How can a small protein grip a surface made mostly of polar strands and loops? Hydroxyls, amides and charged groups are already well served by water, so a binder has to offer them equally good partners while covering whatever nonpolar surface lies between. Here that problem is posed by the flagellar hook assembly protein FlgD from Pannonibacter, possibly just one domain of it.

Target sequence: MSANVASVISSSGLGYLGQTVEAYGNTNTLTDGSATWGYTLDQSAESVTISIYDESGTKVWSGEGGTEAGSHSFTWDGTTTSGTQLEDGGVYTISISATDSSGSEIDGTTTVKGTVTGVDTSGTSSVLKIGGASVLVSNVISIG

The starting binder, an 88-residue miniprotein: QLIRAFNFDGALTMVARMRDGDFLYEAYLFRDEDDGKVKRSFNLNVYGPKGRQLFQKNIKLDGKDDPTEEDFEKAFEKLKKKWKKKLQ

Predicted complex (target, then binder):
Amino acid sequence: MSANVASVISSSGLGYLGQTVEAYGNTNTLTDGSATWGYTLDQSAESVTISIYDESGTKVWSGEGGTEAGSHSFTWDGTTTSGTQLEDGGVYTISISATDSSGSEIDGTTTVKGTVTGVDTSGTSSVLKIGGASVLVSNVISIG
Amino acid sequence: QLIRAFNFDGALTMVARMRDGDFLYEAYLFRDEDDGKVKRSFNLNVYGPKGRQLFQKNIKLDGKDDPTEEDFEKAFEKLKKKWKKKLQ
Repeated sequence: MSANVASVISSSGLGYLGQTVEAYGNTNTLTDGSATWGYTLDQSAESVTISIYDESGTKVWSGEGGTEAGSHSFTWDGTTTSGTQLEDGGVYTISISATDSSGSEIDGTTTVKGTVTGVDTSGTSSVLKIGGASVLVSNVISIG
Repeated sequence: QLIRAFNFDGALTMVARMRDGDFLYEAYLFRDEDDGKVKRSFNLNVYGPKGRQLFQKNIKLDGKDDPTEEDFEKAFEKLKKKWKKKLQ
């Protein structure tokens, strides 16, 4: 449980600057040739499809994922399904589709992992920037 | 109490952000292809009171080229019923 991490740095978020964090969310930035997400399945799946969408909502990559119940890590290398290398700095959103042997949907969650490049304290809740992507400070589950 | 905003313009993927009590819902509008046909879907993310993501779900928009607020409201209510059953 990451409640202690949220309590330590909830006041301003400035302590996150330059740190690599994992936070609940599904939008990340392609940085140094990769973008990393986690996903957690409530139960084991027969099939898991991972889809990556660009800022226009267009699917740029799709592939199979691990199917066992629990947490998984997925690192995307920034290539489209057709093999085209996309440039660093782009913002991408993950979608996880998991089904059991009867075709019923299995619920899950996602996280993003990346290095905090900015902090926006202008609102009632601080927002961390991971390149062009944003996560709420309250959604951070770990540092490092 | 439910607070919502819809944004179908521009390049932004997040089209709605709504609160219902201490729960936060964020929705993304995706463009998919299935058998060469373009399909639209809402990807809905649900966060609890302490910021933990509780689940996410893709909700397909059957036969719609231009999704409407009504299409989203129907999809959202269906998901909300499933979510509330999960709490039992």

All structures and effects here are computed, by comparing predicted interfaces, and none is measured. Each mutant is made from the incumbent, the best design so far, and is judged against it. Mutations are always in the binder.

## Mutant 1: R31L

Binder R31, in strand 3, forms a backbone-to-backbone hydrogen bond with target G57. What is R31L likely to do to binding?

It is predicted to diminish it. The mutant cannot be placed on the target with confidence. Leucine could make the same backbone bond, so the arginine side chain presumably contributes something of its own beside this polar target loop.

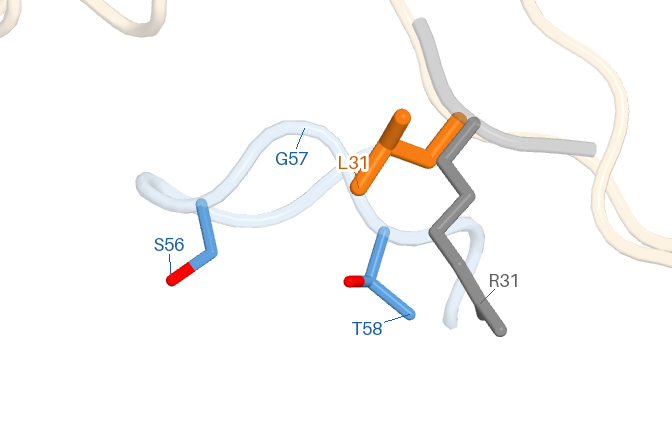
R31L near target S56, G57 and T58, with the old side chain gray, the new one orange and target residues blue. In every panel, a dashed line is a polar contact in that particular model; a bond that most other predictions lack is treated as absent in the text.

## Mutant 2: F30V

Binder F30, also in strand 3, rests against target Y53, T93 and S95. Does F30V disrupt association with the target?

Yes, association is predicted to suffer, and no reliable bound arrangement emerges. Valine suits a strand, but it probably cannot cover this patch as a broad, flat ring does.

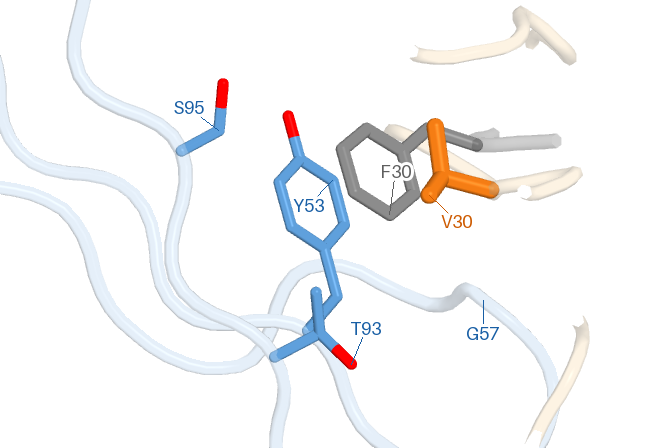
F30V with target Y53, G57, T93 and S95.

## Mutant 3: N45S

Binder N45, in strand 4, only grazes target N26. Is N45S worth synthesizing if the goal is tighter binding?

Yes, the prediction says it likely is. S45 hydrogen-bonds to target N26, although binder Q56 loses its bond to the backbone of target I96. The shorter side chain seems to put a polar group at a better distance from the target amide. N45S joins the incumbent.

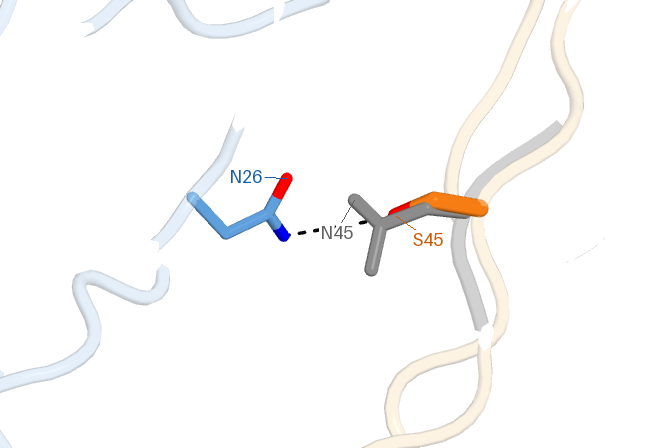
N45S beside target N26.

## Mutant 4: L12S

Binder L12 sits in a loop and brushes target E55. What should L12S do to binding?

It is predicted to enhance it. S12 makes equally faint contact with E55, so the contacts do not explain the gain. A small polar residue may simply suit a loop near a carboxylate better than leucine. L12S is carried forward.

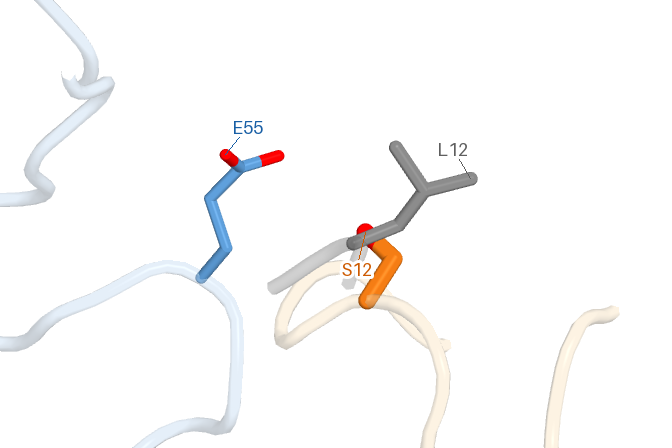
L12S beside target E55.

## Mutant 5: R52Y

Binder R52, in the loop between strands 4 and 5, lies against target Y24. Does R52Y disrupt association?

Yes, severely, according to the prediction, which no longer settles on a convincing complex. Arginine offers an aromatic ring a flexible chain and a positive charge, and a stiff, neutral tyrosine apparently cannot substitute.

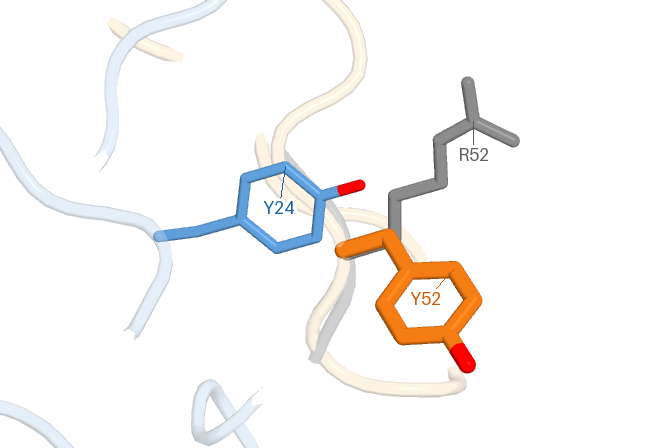
R52Y beside target Y24.

## Mutant 6: Q56N

Binder Q56, in strand 5, hydrogen-bonds to target T110 in the incumbent. Is Q56N worth making for tighter binding?

No, it is expected to bind worse. N56 shows a backbone pairing with target G108, but its amide bonds to target N26 in place of T110, and binder Y47 loses its own bond to N26. Shortening the side chain by a methylene may redirect the amide into competition with a neighbor.

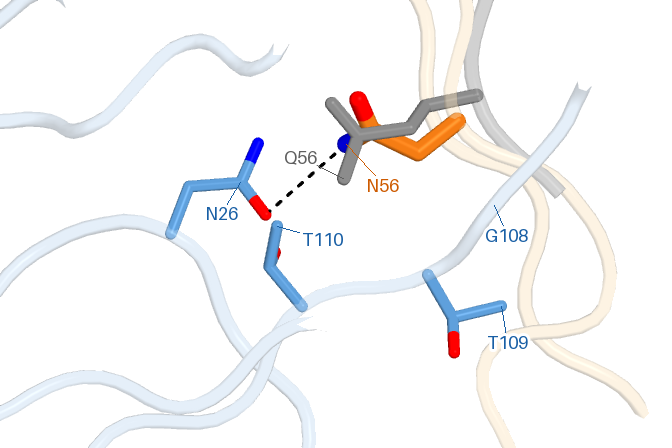
Q56N with target N26, G108, T109 and T110.

## Mutant 7: K86L

Binder K86, in the helix, forms a salt bridge with target D107. How is K86L likely to affect binding?

The modelled effect is to weaken it. L86 has no lasting contact with the target, and the bond from binder Y47 to target N26 also disappears. The simplest reading is that the aspartate needs a positive partner, which leucine cannot be.

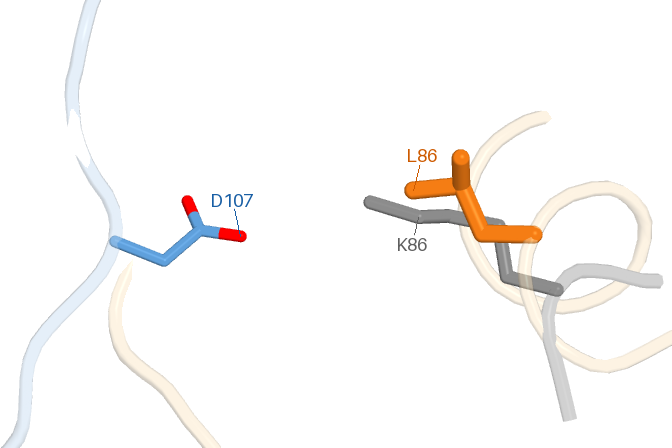
K86L beside target D107.

## Mutant 8: N43Y+Y47I

In binder strand 4, N43 hydrogen-bonds to target N26, while Y47 bonds to N26 too and leans on target Y24 and N139. Does N43Y+Y47I disrupt association?

Yes, the predicted loss is large, and the binder's placement becomes uncertain. Tyrosine is much bulkier than asparagine, and isoleucine has neither ring nor hydroxyl. Either change could upset the bonding around N26, and this mutant cannot separate them.

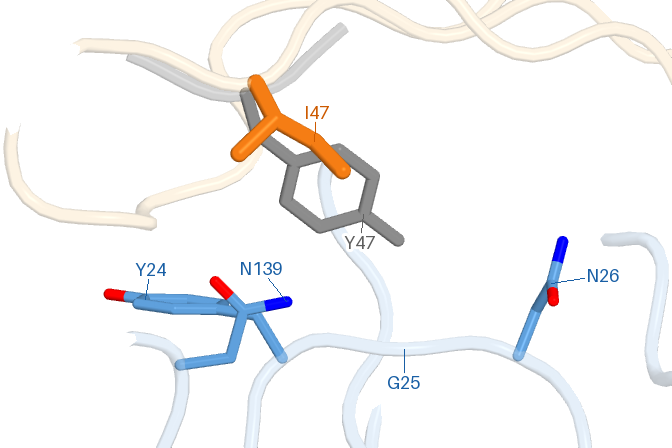
Y47I with target Y24, G25, N26 and N139.

## Mutant 9: R31P

In the incumbent, binder R31 pairs its backbone with target G57 and also bonds to the backbone of target S56. Would R31P be worth synthesizing?

No, it is predicted to bind far worse, and the model finds no trustworthy way to dock it. Proline lacks a backbone NH and distorts strands, so it likely spoils the pairing as well as removing the arginine side chain.

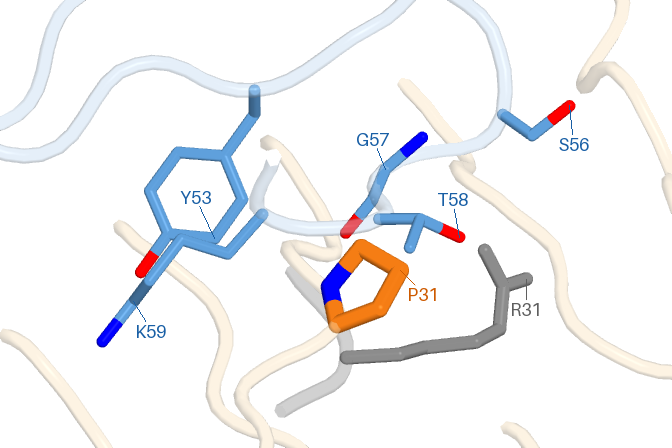
R31P, laid onto the earlier design's pose, with target Y53, S56, G57, T58 and K59.

## Mutant 10: Y28T+Q53M

Binder Y28, in strand 3, covers target N26 and T93. Binder Q53, in a loop, contacts target Y24 and T109 and hydrogen-bonds to N26 and the T110 backbone. What is Y28T+Q53M likely to do to binding?

It is expected to diminish it greatly. T28 scarcely reaches N26 and T93. M53 nestles against target Y24, G25 and T109 but makes no hydrogen bonds. Binder S45 and Y47 also release N26, and binder R31 releases target S56. Lost coverage and lost polar bonds may both contribute.

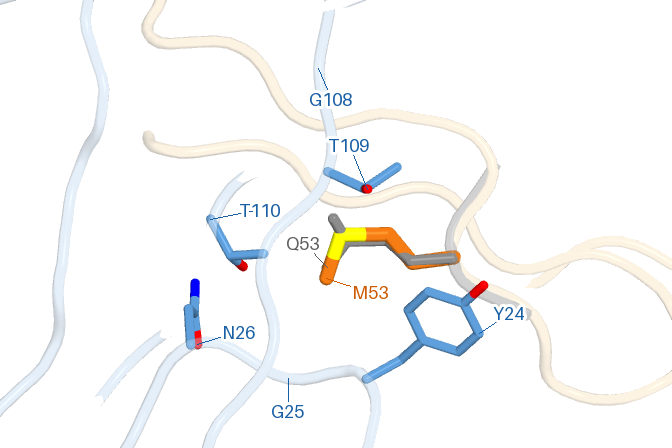
Q53M with target Y24, G25, N26, G108, T109 and T110.

## Mutant 11: L29I

Binder L29, in strand 3, has only glancing contact with target G57. Does L29I disrupt association?

Yes, and the predicted damage is large. I29 meets G57 just as lightly, but binder R31 loses its bond to the target S56 backbone. That hardly explains so large an effect. Branching next to the backbone might alter how this strand sits in the binder's own fold.

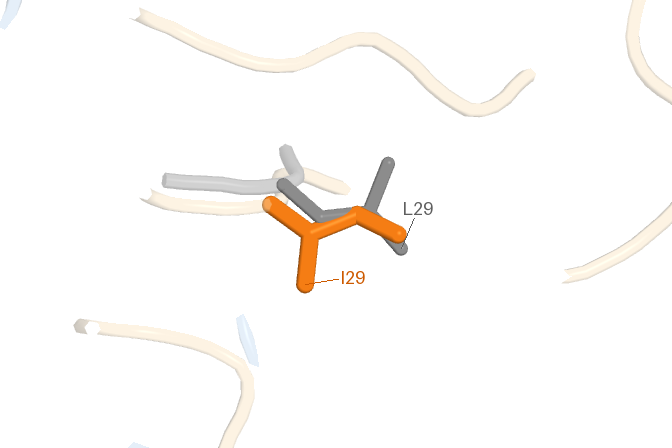
L29I, with no target residue close enough to be drawn.

## Mutant 12: K50P

Binder K50, in a loop, just skims target S138. Is K50P a good candidate for tighter binding?

No, it is predicted to bind much worse. P50 still skims S138, but binder Y47 loses its bond to target N26, and binder N58 its bond to the target I96 backbone. Proline may constrain the loop and shift the strands on either side.

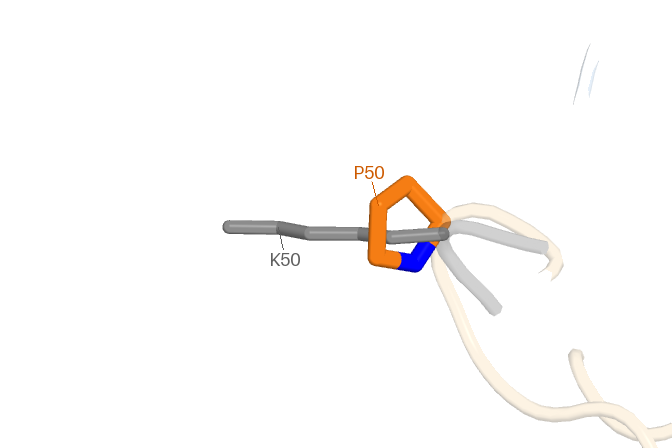
K50P, with no target residue near enough to show.

## Mutant 13: F30M+Y47F

Binder F30 lies over target Y53, T93 and S95, and binder Y47 contacts target Y24 and N139 while bonding to N26. What should F30M+Y47F do to binding?

It is expected to diminish it sharply, leaving no credible model of the complex. Methionine gives up the ring at 30, and phenylalanine the hydroxyl at 47. Both plausibly matter, but their shares are unknown.

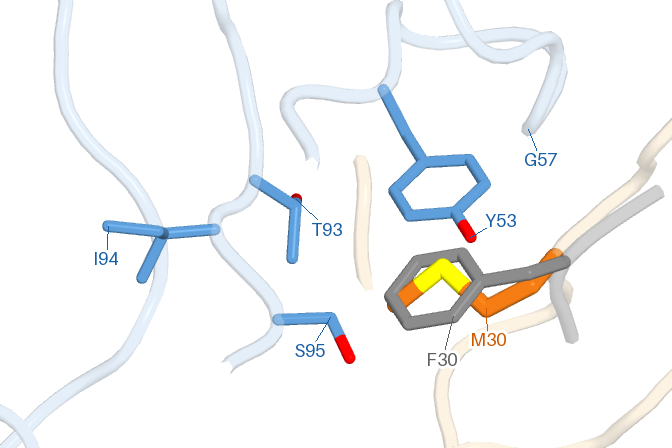
F30M with target Y53, G57, T93, I94 and S95.

## Mutant 14: Y28F+Q56E

Binder Y28 sits against target N26 and T93, and binder Q56 bonds to target T110. Does Y28F+Q56E disrupt association?

Yes, heavily in the prediction, and the bound position is left unresolved. Both mutations roughly preserve shape while removing a hydrogen-bond donor, and glutamate adds negative charge near an acidic target. Either could be responsible.

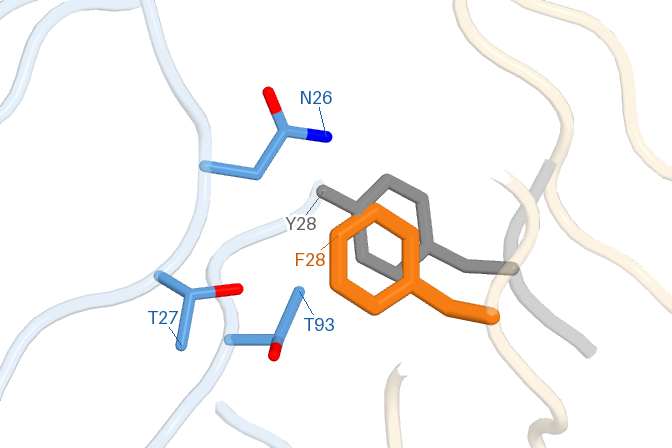
Y28F with target N26, T27 and T93.

## Mutant 15: Q53N+L54F

Binder Q53 contacts target Y24 and T109 and bonds to N26 and the T110 backbone. Binder L54, in strand 5, brushes T109. Is Q53N+L54F worth synthesizing?

No, it is predicted to bind worse. N53 bonds to the backbone and side chain of T110 but gives up glutamine's other contacts, while F54 only grazes target G108. Binder N43 and Y47 lose their bonds to N26, and binder F30 leaves target S95. Binder Y28 gains a bond to N26, and binder T13 and Y47 newly touch target G57 and G25, respectively. The pair seems to rearrange the interface without repaying the losses.

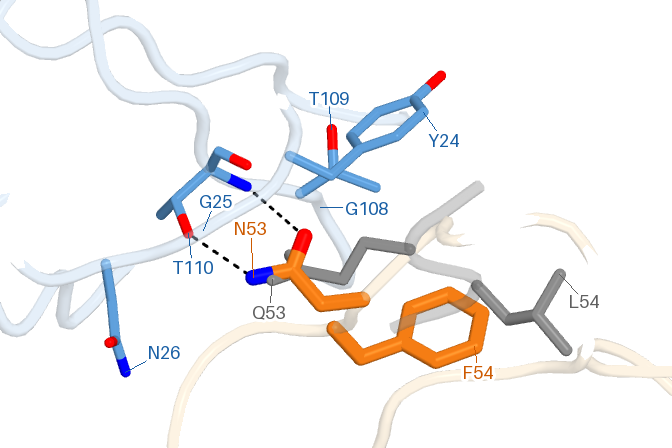
Q53N+L54F with target Y24, G25, N26, G108, T109 and T110.

## Mutant 16: L2H+R19E

Neither binder L2, in a loop, nor binder R19, in strand 2, keeps any regular contact with the target. What is L2H+R19E likely to do to binding?

The computed effect is to enhance it. H2 and E19 also stay off the interface, so contacts offer no explanation, and neither mutation can be credited alone. An effect on the binder's own fold is possible. Both join the incumbent.

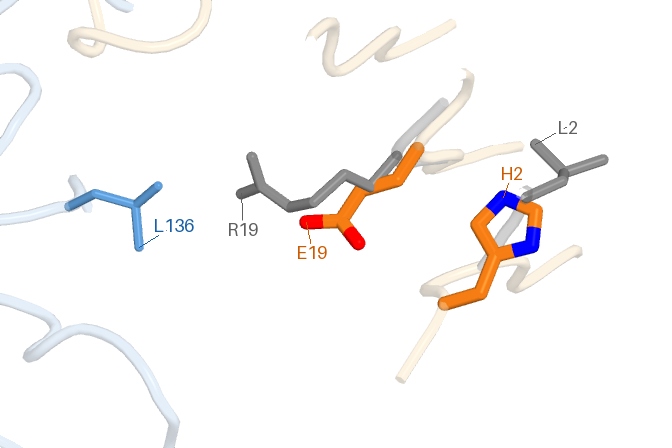
L2H+R19E, with target L136 shown.

## Mutant 17: T13N+R31F

Binder T13, in a loop, rests on target E55 and pairs with its backbone. Binder R31 bonds to the backbones of target S56 and G57. Does T13N+R31F disrupt association?

Yes, a large loss is predicted. Both positions keep their backbone pairing and now lie against G57, and N13 adds a bond to target T93. However, the close fit against E55 and the bond to S56 are gone, and binder D32 no longer presses against target K59. This fits a role for the arginine side chain, though T13N may share the blame.

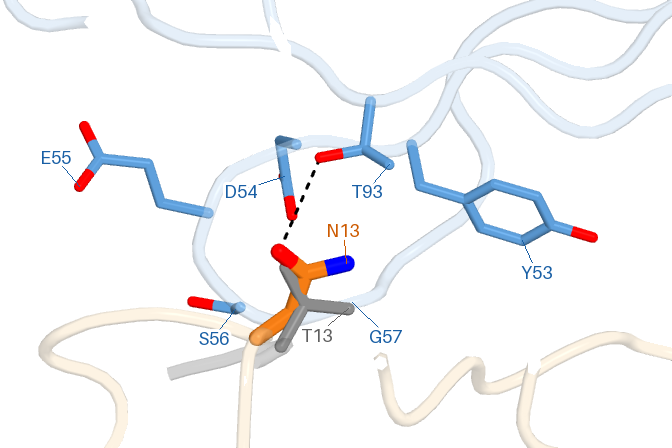
T13N with target Y53, D54, E55, S56, G57 and T93.

## Mutant 18: K84E

Binder K84, in the helix, makes no persistent target contact. Is K84E worth making for tighter binding?

No, the prediction is for weaker binding. E84 does not engage the target either. Binder R31 gains a backbone bond with target K59, while binder N58 loses its bond to the target I96 backbone. Repulsion from the acidic target is conceivable, but R19E was accepted as part of a pair, so net charge is an incomplete explanation.

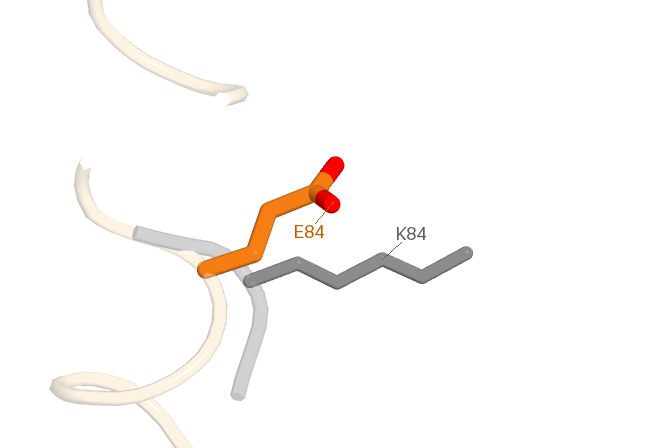
K84E, with no target residue close enough to be drawn.

## Mutant 19: L29I

Binder L29 still only skims target G57 in the incumbent, which now carries L2H+R19E. What is L29I likely to do on this background?

It is predicted to diminish binding greatly, as before. I29 remains marginal to the interface. Binder K57 and K86 gain salt bridges to target E105 and D42, respectively, while binder T13 loses its close fit against target E55. The contacts again explain little, which suggests a structural role for leucine within the binder.

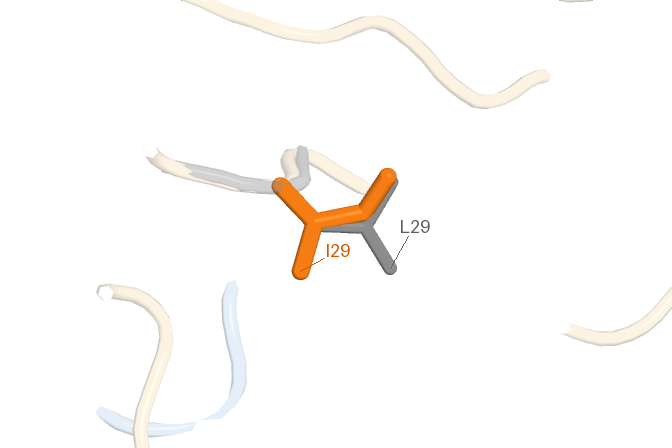
L29I, with no target residue within drawing range.

## What the target asks of a binder

The best design is mutant 16, which carries L2H+L12S+R19E+N45S. Its interface is predicted with confidence and ranks far above that of the starting binder.

Final sequence: QHIRAFNFDGASTMVARMEDGDFLYEAYLFRDEDDGKVKRSFNLSVYGPKGRQLFQKNIKLDGKDDPTEEDFEKAFEKLKKKWKKKLQ

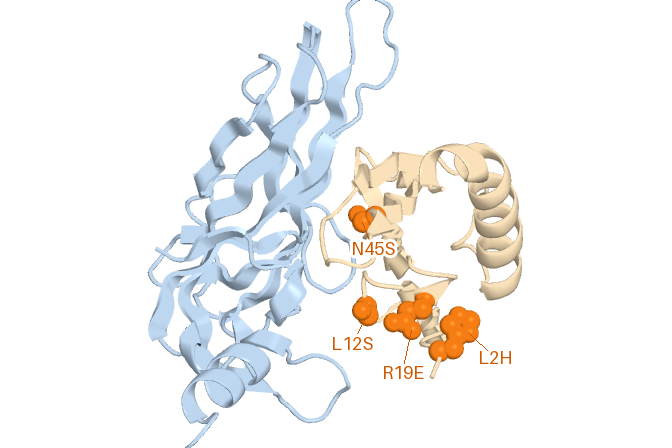
The whole final complex, with the target pale blue, the binder pale orange and side chains that differ from the start as orange spheres.

The predictions favor aromatic coverage surrounded by well-placed polar groups. In binder strand 3, that means F30 over target Y53, T93 and S95, and R31 bonding to the backbones of target S56 and G57. Binder Y28 covers target N26 and T93, though it was only changed in pairs. Binder D32 meets target Y53 and K59 but was never varied.

Around target N26 and Y24, the predictions favor a small hydroxyl at binder 45 and arginine at 52. They also support tyrosine at 47 and glutamine at 53, on evidence from double mutants only. Farther along, they prefer a full-length glutamine at binder 56, reaching target T110, and a positive side chain at 86, facing target D107. Binder N58 bonds to the target I96 backbone, and binder K57 also pairs with D107.

They disfavor proline at binder 31 or 50, shrinking the ring at 30, and trading polar partners for hydrocarbon. Positions with little or no target contact count too: the predictions prefer serine to leucine at 12, leucine to isoleucine at 29, lysine to glutamate at 84, and H2 with E19 to the original pair.